User: The target is an RNase H type-1 domain-containing protein from Schleiferilactobacillus: MIRLQTDGAFAPDGLAGAGIVWQQGAKRHTQSVPLTVQDNHAAEFKAAQLGFELLNDAGLKNEIVQFTTDSKAVVTALQKRYSHGYAPELAALLAVTDQFRLVFPKWVPKKTTHQVHELAQQALQRQRDQN
The starting minibinder has 94 residues: QNLTLILRVRKRGDRFELTVAIVDDDGTVYEQNKSALVSDDELAEILRALVGDYDEVSVHVEDGNTIHIESKSGERRTYTVPDNGAPVDIRPLQ

In silico complex, binder last:
């Protein structure tokens, strides 16, 4: 079983970043990725998509994934297979998650997502430092 | 809003069929249209992770149809999954 956690960050200046943490047994992997997205909810959908893509790249499609995020929009949209405002983002996410054996989405409060939040902010801040 | 995870479990021969659902504050159930067919051992592993913290919960399957869950605090639950394919809904401990 894989534990995947993601966070998307979006700043008022339009910069965005993703934080990704995933764990299999004692092995833990982290990634901090710049994003191009239009708002905070799009950042959360894209962060989730990239998280599952990393699991695919690691050859983990036959695993069962517990996915956690502080975005109710993402969790709700995954379960309903519908999003009023983010249909393209959800379609891209479902194209990846549907490849997995089973996905258990879980909403968690923001206070429990400190590391993925820092990773998302780091990716966002690196873009500022390059400009 | 609070979202409650439900694991729906059905007996399918010598395996279990698992479906994930989320219940919102209004009581509306959103079930995934995908299921996974799992062994007794796989079911026990999934339940340890979803029902509580993995190291805080013991789970075992008796006679291929009876699921025993016990927390370190001493809370105990038992679920008997019917052979007729009717589901049993399992919720987190807290």
């Amino acid at each position: 079983m894989i534990r995947l956690q993601t966070d998307g960050a979006f700043a008022p200046d339009g910069l965005a970043g993703a934080g990704i943490v995933w764990q299999q047994g004692a092995k833990r992997h982290t990634q901090s990725v710049p994003l191009t997205v239009q708002d905070n909810h799009a950042a959360e959908f894209k962060a989730a998509q990239l998280g599952f893509e990393l699991l695919n790249d690691a050859g983990l499609k036959n695993e069962i994934v517990q996915f956690t995020t502080d975005s109710k929009a993402v969790v709700t949209a995954l379960q309903k297979r519908y999003s009023h405002g983010y249909a393209p983002e959800l379609a891209a996410l479902l194209a990846v998650t549907d490849q997995f054996r089973l996905v258990f989405p879980k909403w968690v409060p923001k206070k429990t997502t400190h590391q993925v939040h820092e990773l998302a902010q780091q990716a966002l801040q690196r873009q500022r430092d390059q400009n | 809003q609070n979202l409650t995870l439900i694991l729906r479990v059905r007996k399918r021969g010598d395996r279990f069929e698992l479906t994930v659902a989320i219940v919102d504050d209004d009581g509306t159930v959103y079930e995934q249209n995908k299921s996974a067919l799992v062994s007794d051992d796989e079911l026990a592993e999934i339940l340890r992770a979803l029902v509580g913290d993995y190291d805080e919960v013991s789970v075992h399957v008796e006679d291929g149809n009876t699921i025993h869950i016990e927390s370190k605090s001493g809370e105990r639950r038992t679920y008997t999954v019917p052979d007729n394919g009717a589901p049993v809904d399992i919720r987190p401990l807290q």
Where do they meet?

Expert: All structures and binding outcomes here are computed, not measured. The site centres on the target strand from L102 to K106, flanked by M1, I64, Q66 and a helix carrying Q79 and K80. Binder L7, V20, A36, I46 and L50 cover the hydrophobic patch around target L102 and F104. Binder E42 forms a salt bridge with target R101, and binder K34 hydrogen-bonds to the target backbone at D98 and F100.

User: Binder loop residue Q32 touches target Q79 and hydrogen-bonds to the backbone of V103. Would Q32S bind less well than the start?

Expert: No, it is predicted to bind about as well, so the start remains the baseline. Serine only grazes target Q79, suggesting that the glutamine's hydrogen bond is dispensable.

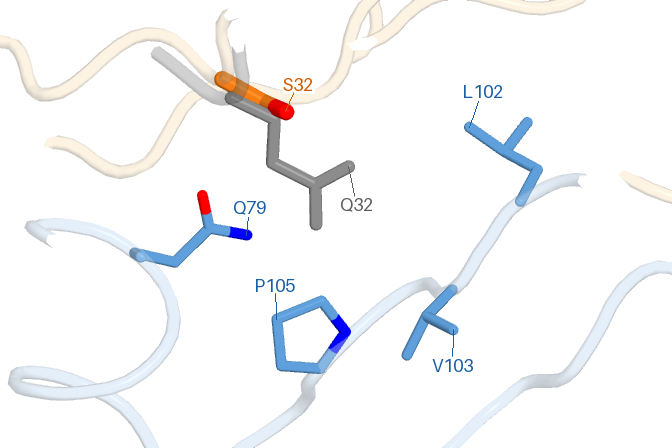
Q32S near target Q79 and V103, with the old side chain gray, the new one orange and target residues blue. Here and below, any dashes link polar atoms that lie close in one sampled model; the text follows the consensus of the predictions, so the two can differ.

User: I22, on binder strand 2, rests against target Q79. Is I22A neutral for binding?

Expert: No, it's predicted to be beneficial, and it enters the baseline. Alanine still touches target Q79, which binder L3 now also meets, while binder D53 gains a salt bridge to target K106. A smaller side chain may let the surfaces settle closer.

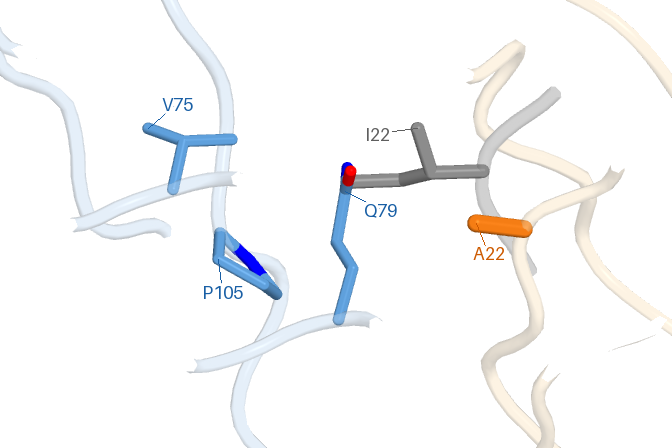
I22A beside target V75, Q79 and P105.

User: On binder strand 2, L18 grazes target L102 and A22 meets target Q79, while binder Q32 now lacks a steady contact. Is binding better after L18W+A22H+Q32I, or not?

Expert: It's predicted to be far worse, so the baseline stays. No reliable bound arrangement emerges, leaving no contacts to interpret. Crowding by the larger rings is plausible, but no single substitution can be blamed.

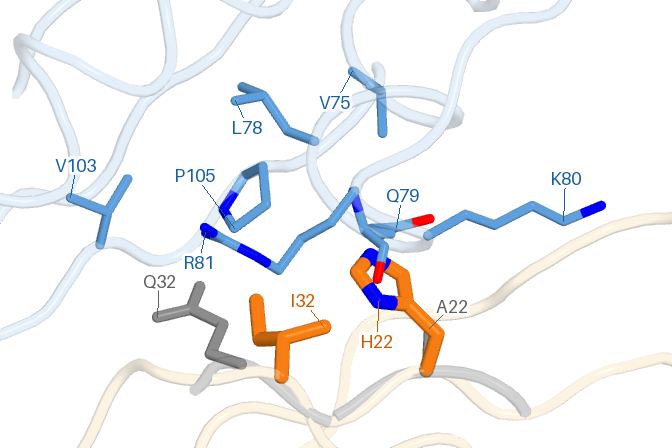
A22H and Q32I laid onto the earlier design's pose, near target L78, Q79 and P105.

User: A49, in binder helix 1, touches target M1, and its backbone hydrogen-bonds to target Q66. Does A49N compromise binding?

Expert: No, it matches the baseline in the predictions and isn't kept. Asparagine still touches target M1 and adds a hydrogen bond to target R3, perhaps offsetting the loss of binder D53's salt bridge.

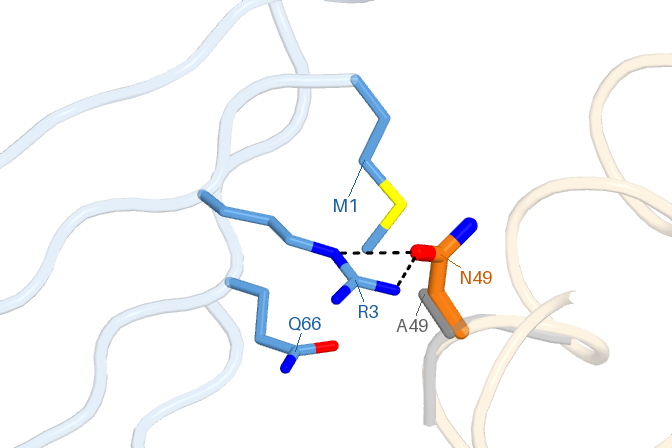
A49N with target M1, R3 and Q66.

User: Binder Q32 has no stable partner, K34 bonds to the target backbone, and E42 pairs with target R101. If Q32W+K34R+E42W were the only difference from the baseline, would binding stay the same?

Expert: No, predicted binding drops sharply, and the variant is set aside. Arginine retains the backbone bonds, but the tryptophans hardly reach the target, and the salt bridges to target R101 and K106 disappear. Losing those charge pairs may contribute, though this round doesn't isolate a cause.

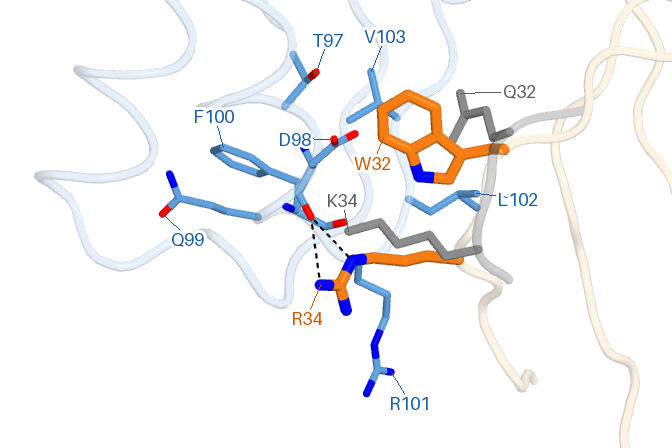
K34R and Q32W near target D98, F100 and V103.

User: Binder L18 only brushes target L102. Would L18Q bind less well than the baseline?

Expert: No, modelled binding is about the same, and leucine stays. Glutamine is equally peripheral. Binder L5 gains contact with target Q79, F104 and P105 while binder L7, A36 and L37 lose contacts, which may balance out.

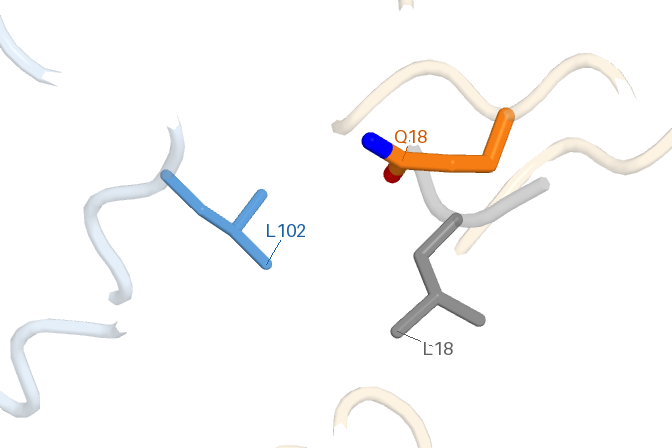
L18Q beside target L102.

User: Binder loop residue L3 lies against target T76, Q79 and K80. Binder Q32 is unengaged, and K34 holds the target backbone. Is L3H+Q32F+K34W a neutral change?

Expert: No, it's predicted to be highly detrimental and is dropped. Phenylalanine meets target L78, Q79 and P105, while tryptophan lies along the target strand and bonds to T97's backbone instead. Histidine makes only faint contact, and binder Y30 loses target K80. The added aromatic packing apparently can't make up for what is disturbed.

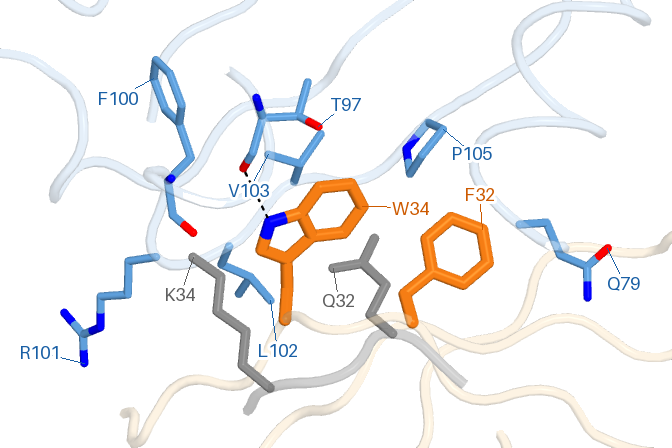
K34W and Q32F near target Q79, T97, L102 and P105.

User: Beyond K34's backbone bonds, binder V38 on strand 4 skims target I64 and R101, and binder E45 in helix 1 skims target M1. Is binding better after K34L+V38K+E45F?

Expert: No, it's computed to be far worse, so the baseline holds. The binder can't be placed with confidence, so explanations are tentative. Leucine's side chain can't donate hydrogen bonds, and the new lysine might repel target R101.

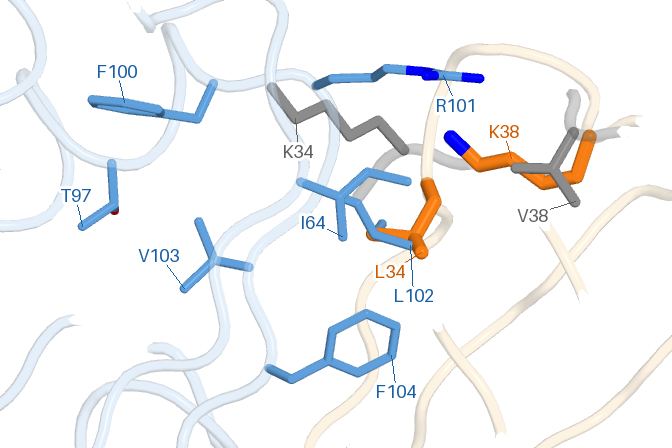
K34L and V38K laid onto the earlier design's pose, near target I64, F100 and R101.

User: Binder K34 bonds to the backbone of target D98 and F100. Does K34R alone compromise binding?

Expert: No, its predicted binding matches the baseline, which keeps lysine. Arginine, also a positive hydrogen-bond donor, preserves those bonds and leans on target D98. Binder L18 gains packing with target L102, while binder D53 loses its salt bridge. This points to one or both tryptophans as the trouble in Q32W+K34R+E42W.

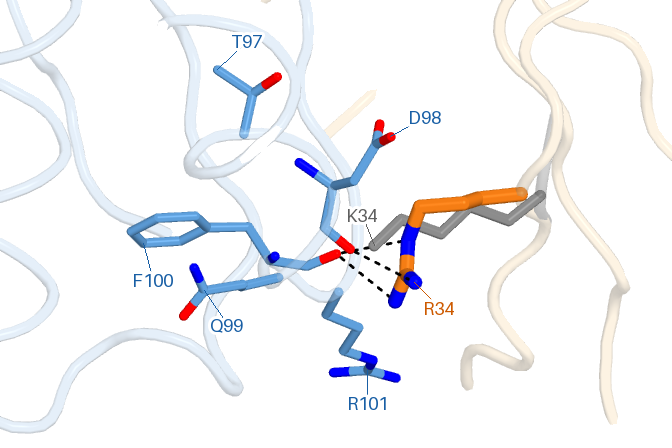
K34R with target D98, F100 and R101.

User: The binder's terminal Q1 grazes target K80, its K34 holds the target backbone, and its V38 skims target I64 and R101. With only Q1R+K34W+V38Q changed, would binding remain the same?

Expert: No, it is expected to fall steeply, and nothing carries forward. There is no dependable pose to explain why. Both rounds containing K34W fare badly, which casts suspicion on tryptophan there, but neither tests it alone.

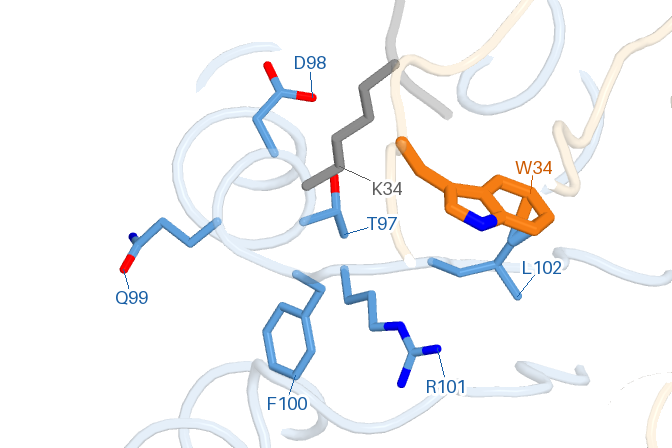
K34W near target D98, F100 and L102.

User: Binder loop residue N33 just reaches target R81. Would N33P bind less well than the baseline?

Expert: No, it is predicted to bind better, and it joins I22A in the baseline. Proline sits against target R81, and binder L5, L18 and K34 gain packing with target F104, L102 and R101, respectively. Its ring restricts the backbone and may hold the loop in a shape that suits the site.

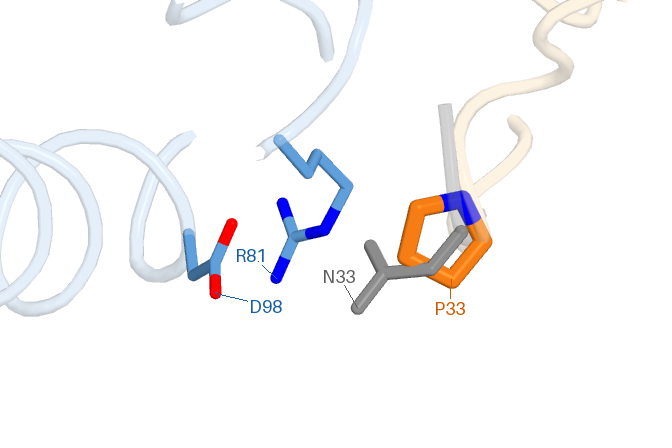
N33P beside target R81 and D98.

User: Binder L3 covers target T76, Q79 and K80, binder Y30 on strand 3 meets K80 too, and binder E42 pairs with target R101. Is L3V+Y30N+E42Q neutral?

Expert: No, it's strongly detrimental in the predictions and isn't adopted. Valine retains target Q79 and K80, but asparagine and glutamine find no steady partners, and binder Q32 and P33 leave target R81. Reduced packing and the missing salt bridge could both matter.

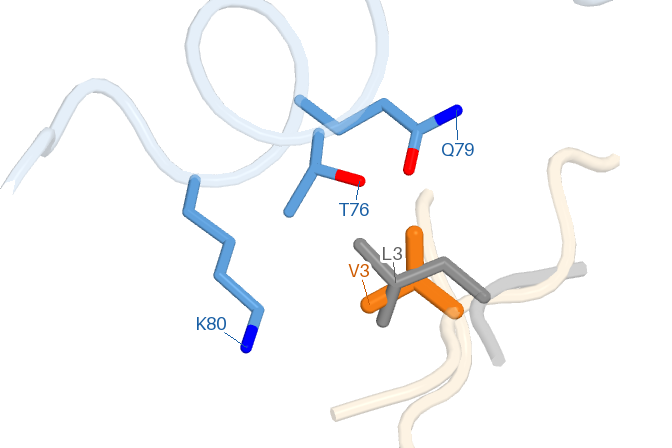
L3V with target T76, Q79 and K80.

User: Binder P33 rests on target R81. Is binding better after P33E, or not?

Expert: It's predicted to be worse, so proline stays. Despite its opposite charge, glutamate forms no lasting contact with target R81. Binder L50 regains target F104, but binder L5 and L18 lose packing, and Q32 loses a hydrogen bond to the backbone of target L78. Loop shape seems to count more than charge here.

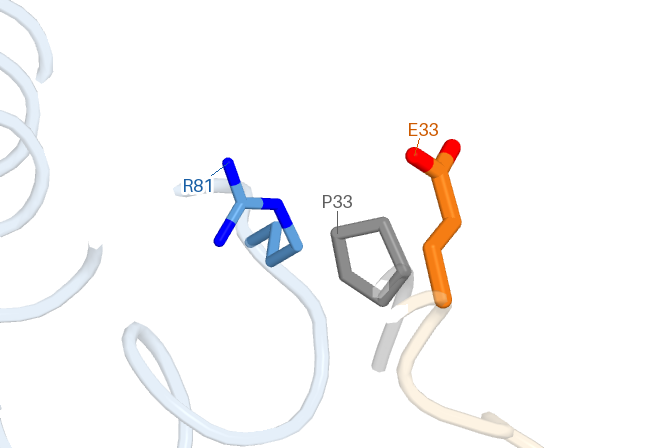
P33E beside target R81.

User: Binder K34 now touches target R101 as well as bonding to the D98 and F100 backbone. Does K34E compromise binding?

Expert: Yes, it weakens predicted binding and is discarded. Glutamate loses those contacts and puts a negative charge near target D98, so repulsion is a likely cause.

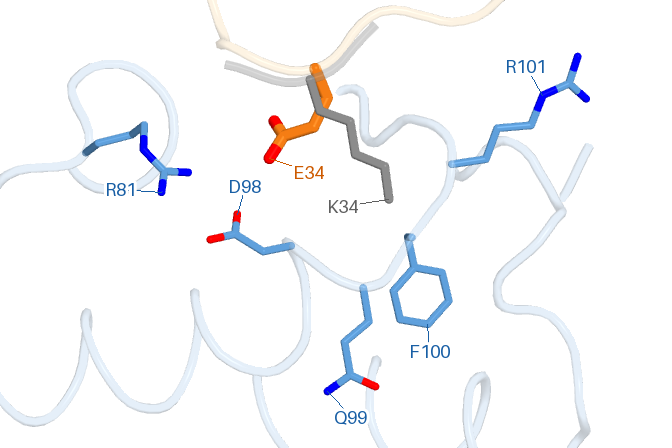
K34E near target D98, F100 and R101.

User: If K34H, replacing that same backbone-bonding lysine, were the only difference, would binding remain the same?

Expert: Yes, it is expected to stay about level, and the baseline is unchanged. Histidine rests against target D98 without the backbone bonds. Those bonds therefore seem replaceable, which suggests that charge is glutamate's main problem.

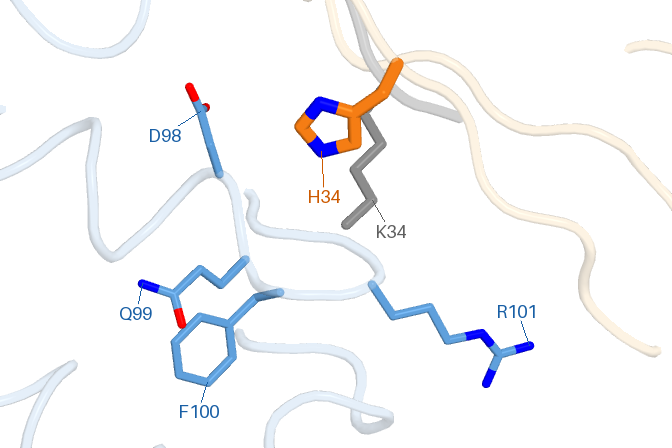
K34H with target D98, F100 and R101.

User: V20, on binder strand 2, sits against target L102 and F104. Would V20F bind less well?

Expert: No, about as well by prediction, and valine stays. Phenylalanine covers the same residues. Binder E42 gains contact with target I64, but binder L5 and L18 lose packing, so the extra bulk may merely redistribute contact.

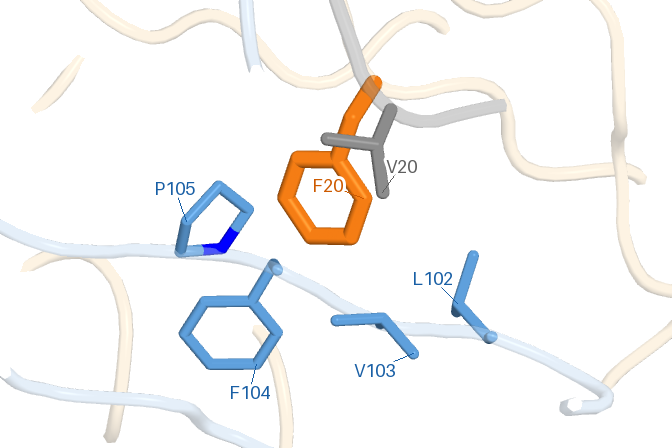
V20F beside target L102 and F104.

User: L5, on binder strand 1, touches target F104. In binder helix 1, I46 meets target I64 and F104, while L50 has no steady contact. Is L5P+I46V+L50H neutral?

Expert: No, it's predicted to be beneficial and becomes the baseline. Valine keeps the same partners, proline grazes target Q79, and histidine brushes target Q66, F104 and K106. The backbones of binder A49 and G52 gain hydrogen bonds to target K106, and binder Y54 meets target R3, though some packing on target T76 and R101 is lost. The helix may seat differently, but the credit belongs to the combination.

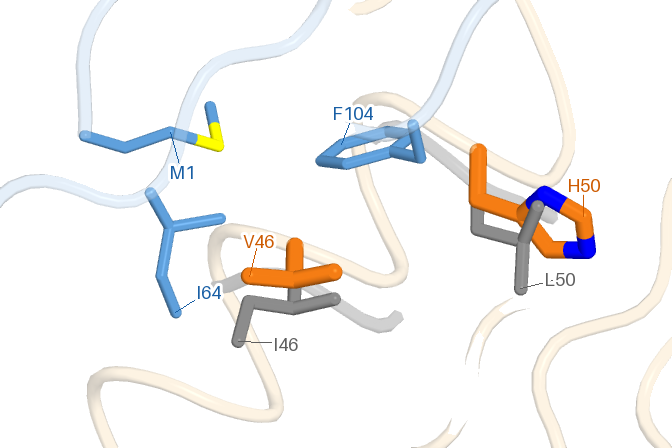
I46V and L50H near target M1, I64 and F104.

User: Which design ranks best overall?

Expert: The one carrying L5P+I22A+N33P+I46V+L50H, predicted to bind far better than the start, with a confidently modelled interface: QNLTPILRVRKRGDRFELTVAAVDDDGTVYEQPKSALVSDDELAEVLRAHVGDYDEVSVHVEDGNTIHIESKSGERRTYTVPDNGAPVDIRPLQ

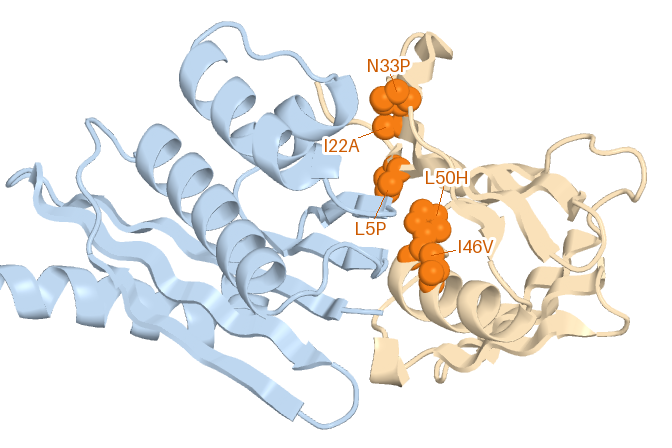
The final complex, with the target pale blue, the binder pale orange and side chains that differ from the start as orange spheres.

User: What does this target want from a binder?

Expert: The predictions favor hydrophobic side chains at binder positions 20, 36 and 46, covering target I64, L102 and F104. They favor a small alanine at 22 against target Q79 and a rigid proline at 33 against target R81, each helpful as a single substitution. Binder P5, V46 and H50 are supported only as a set, accompanied by backbone hydrogen bonds to target K106.

At binder position 34, lysine, arginine or histidine suits the surface around target D98. The predictions also lean toward keeping acidic E42 opposite target R101, and L3 and Y30 against the target helix, although that evidence comes from combined substitutions. They disfavor glutamate at 33 or 34, and the combinations tried that add several bulky rings at once.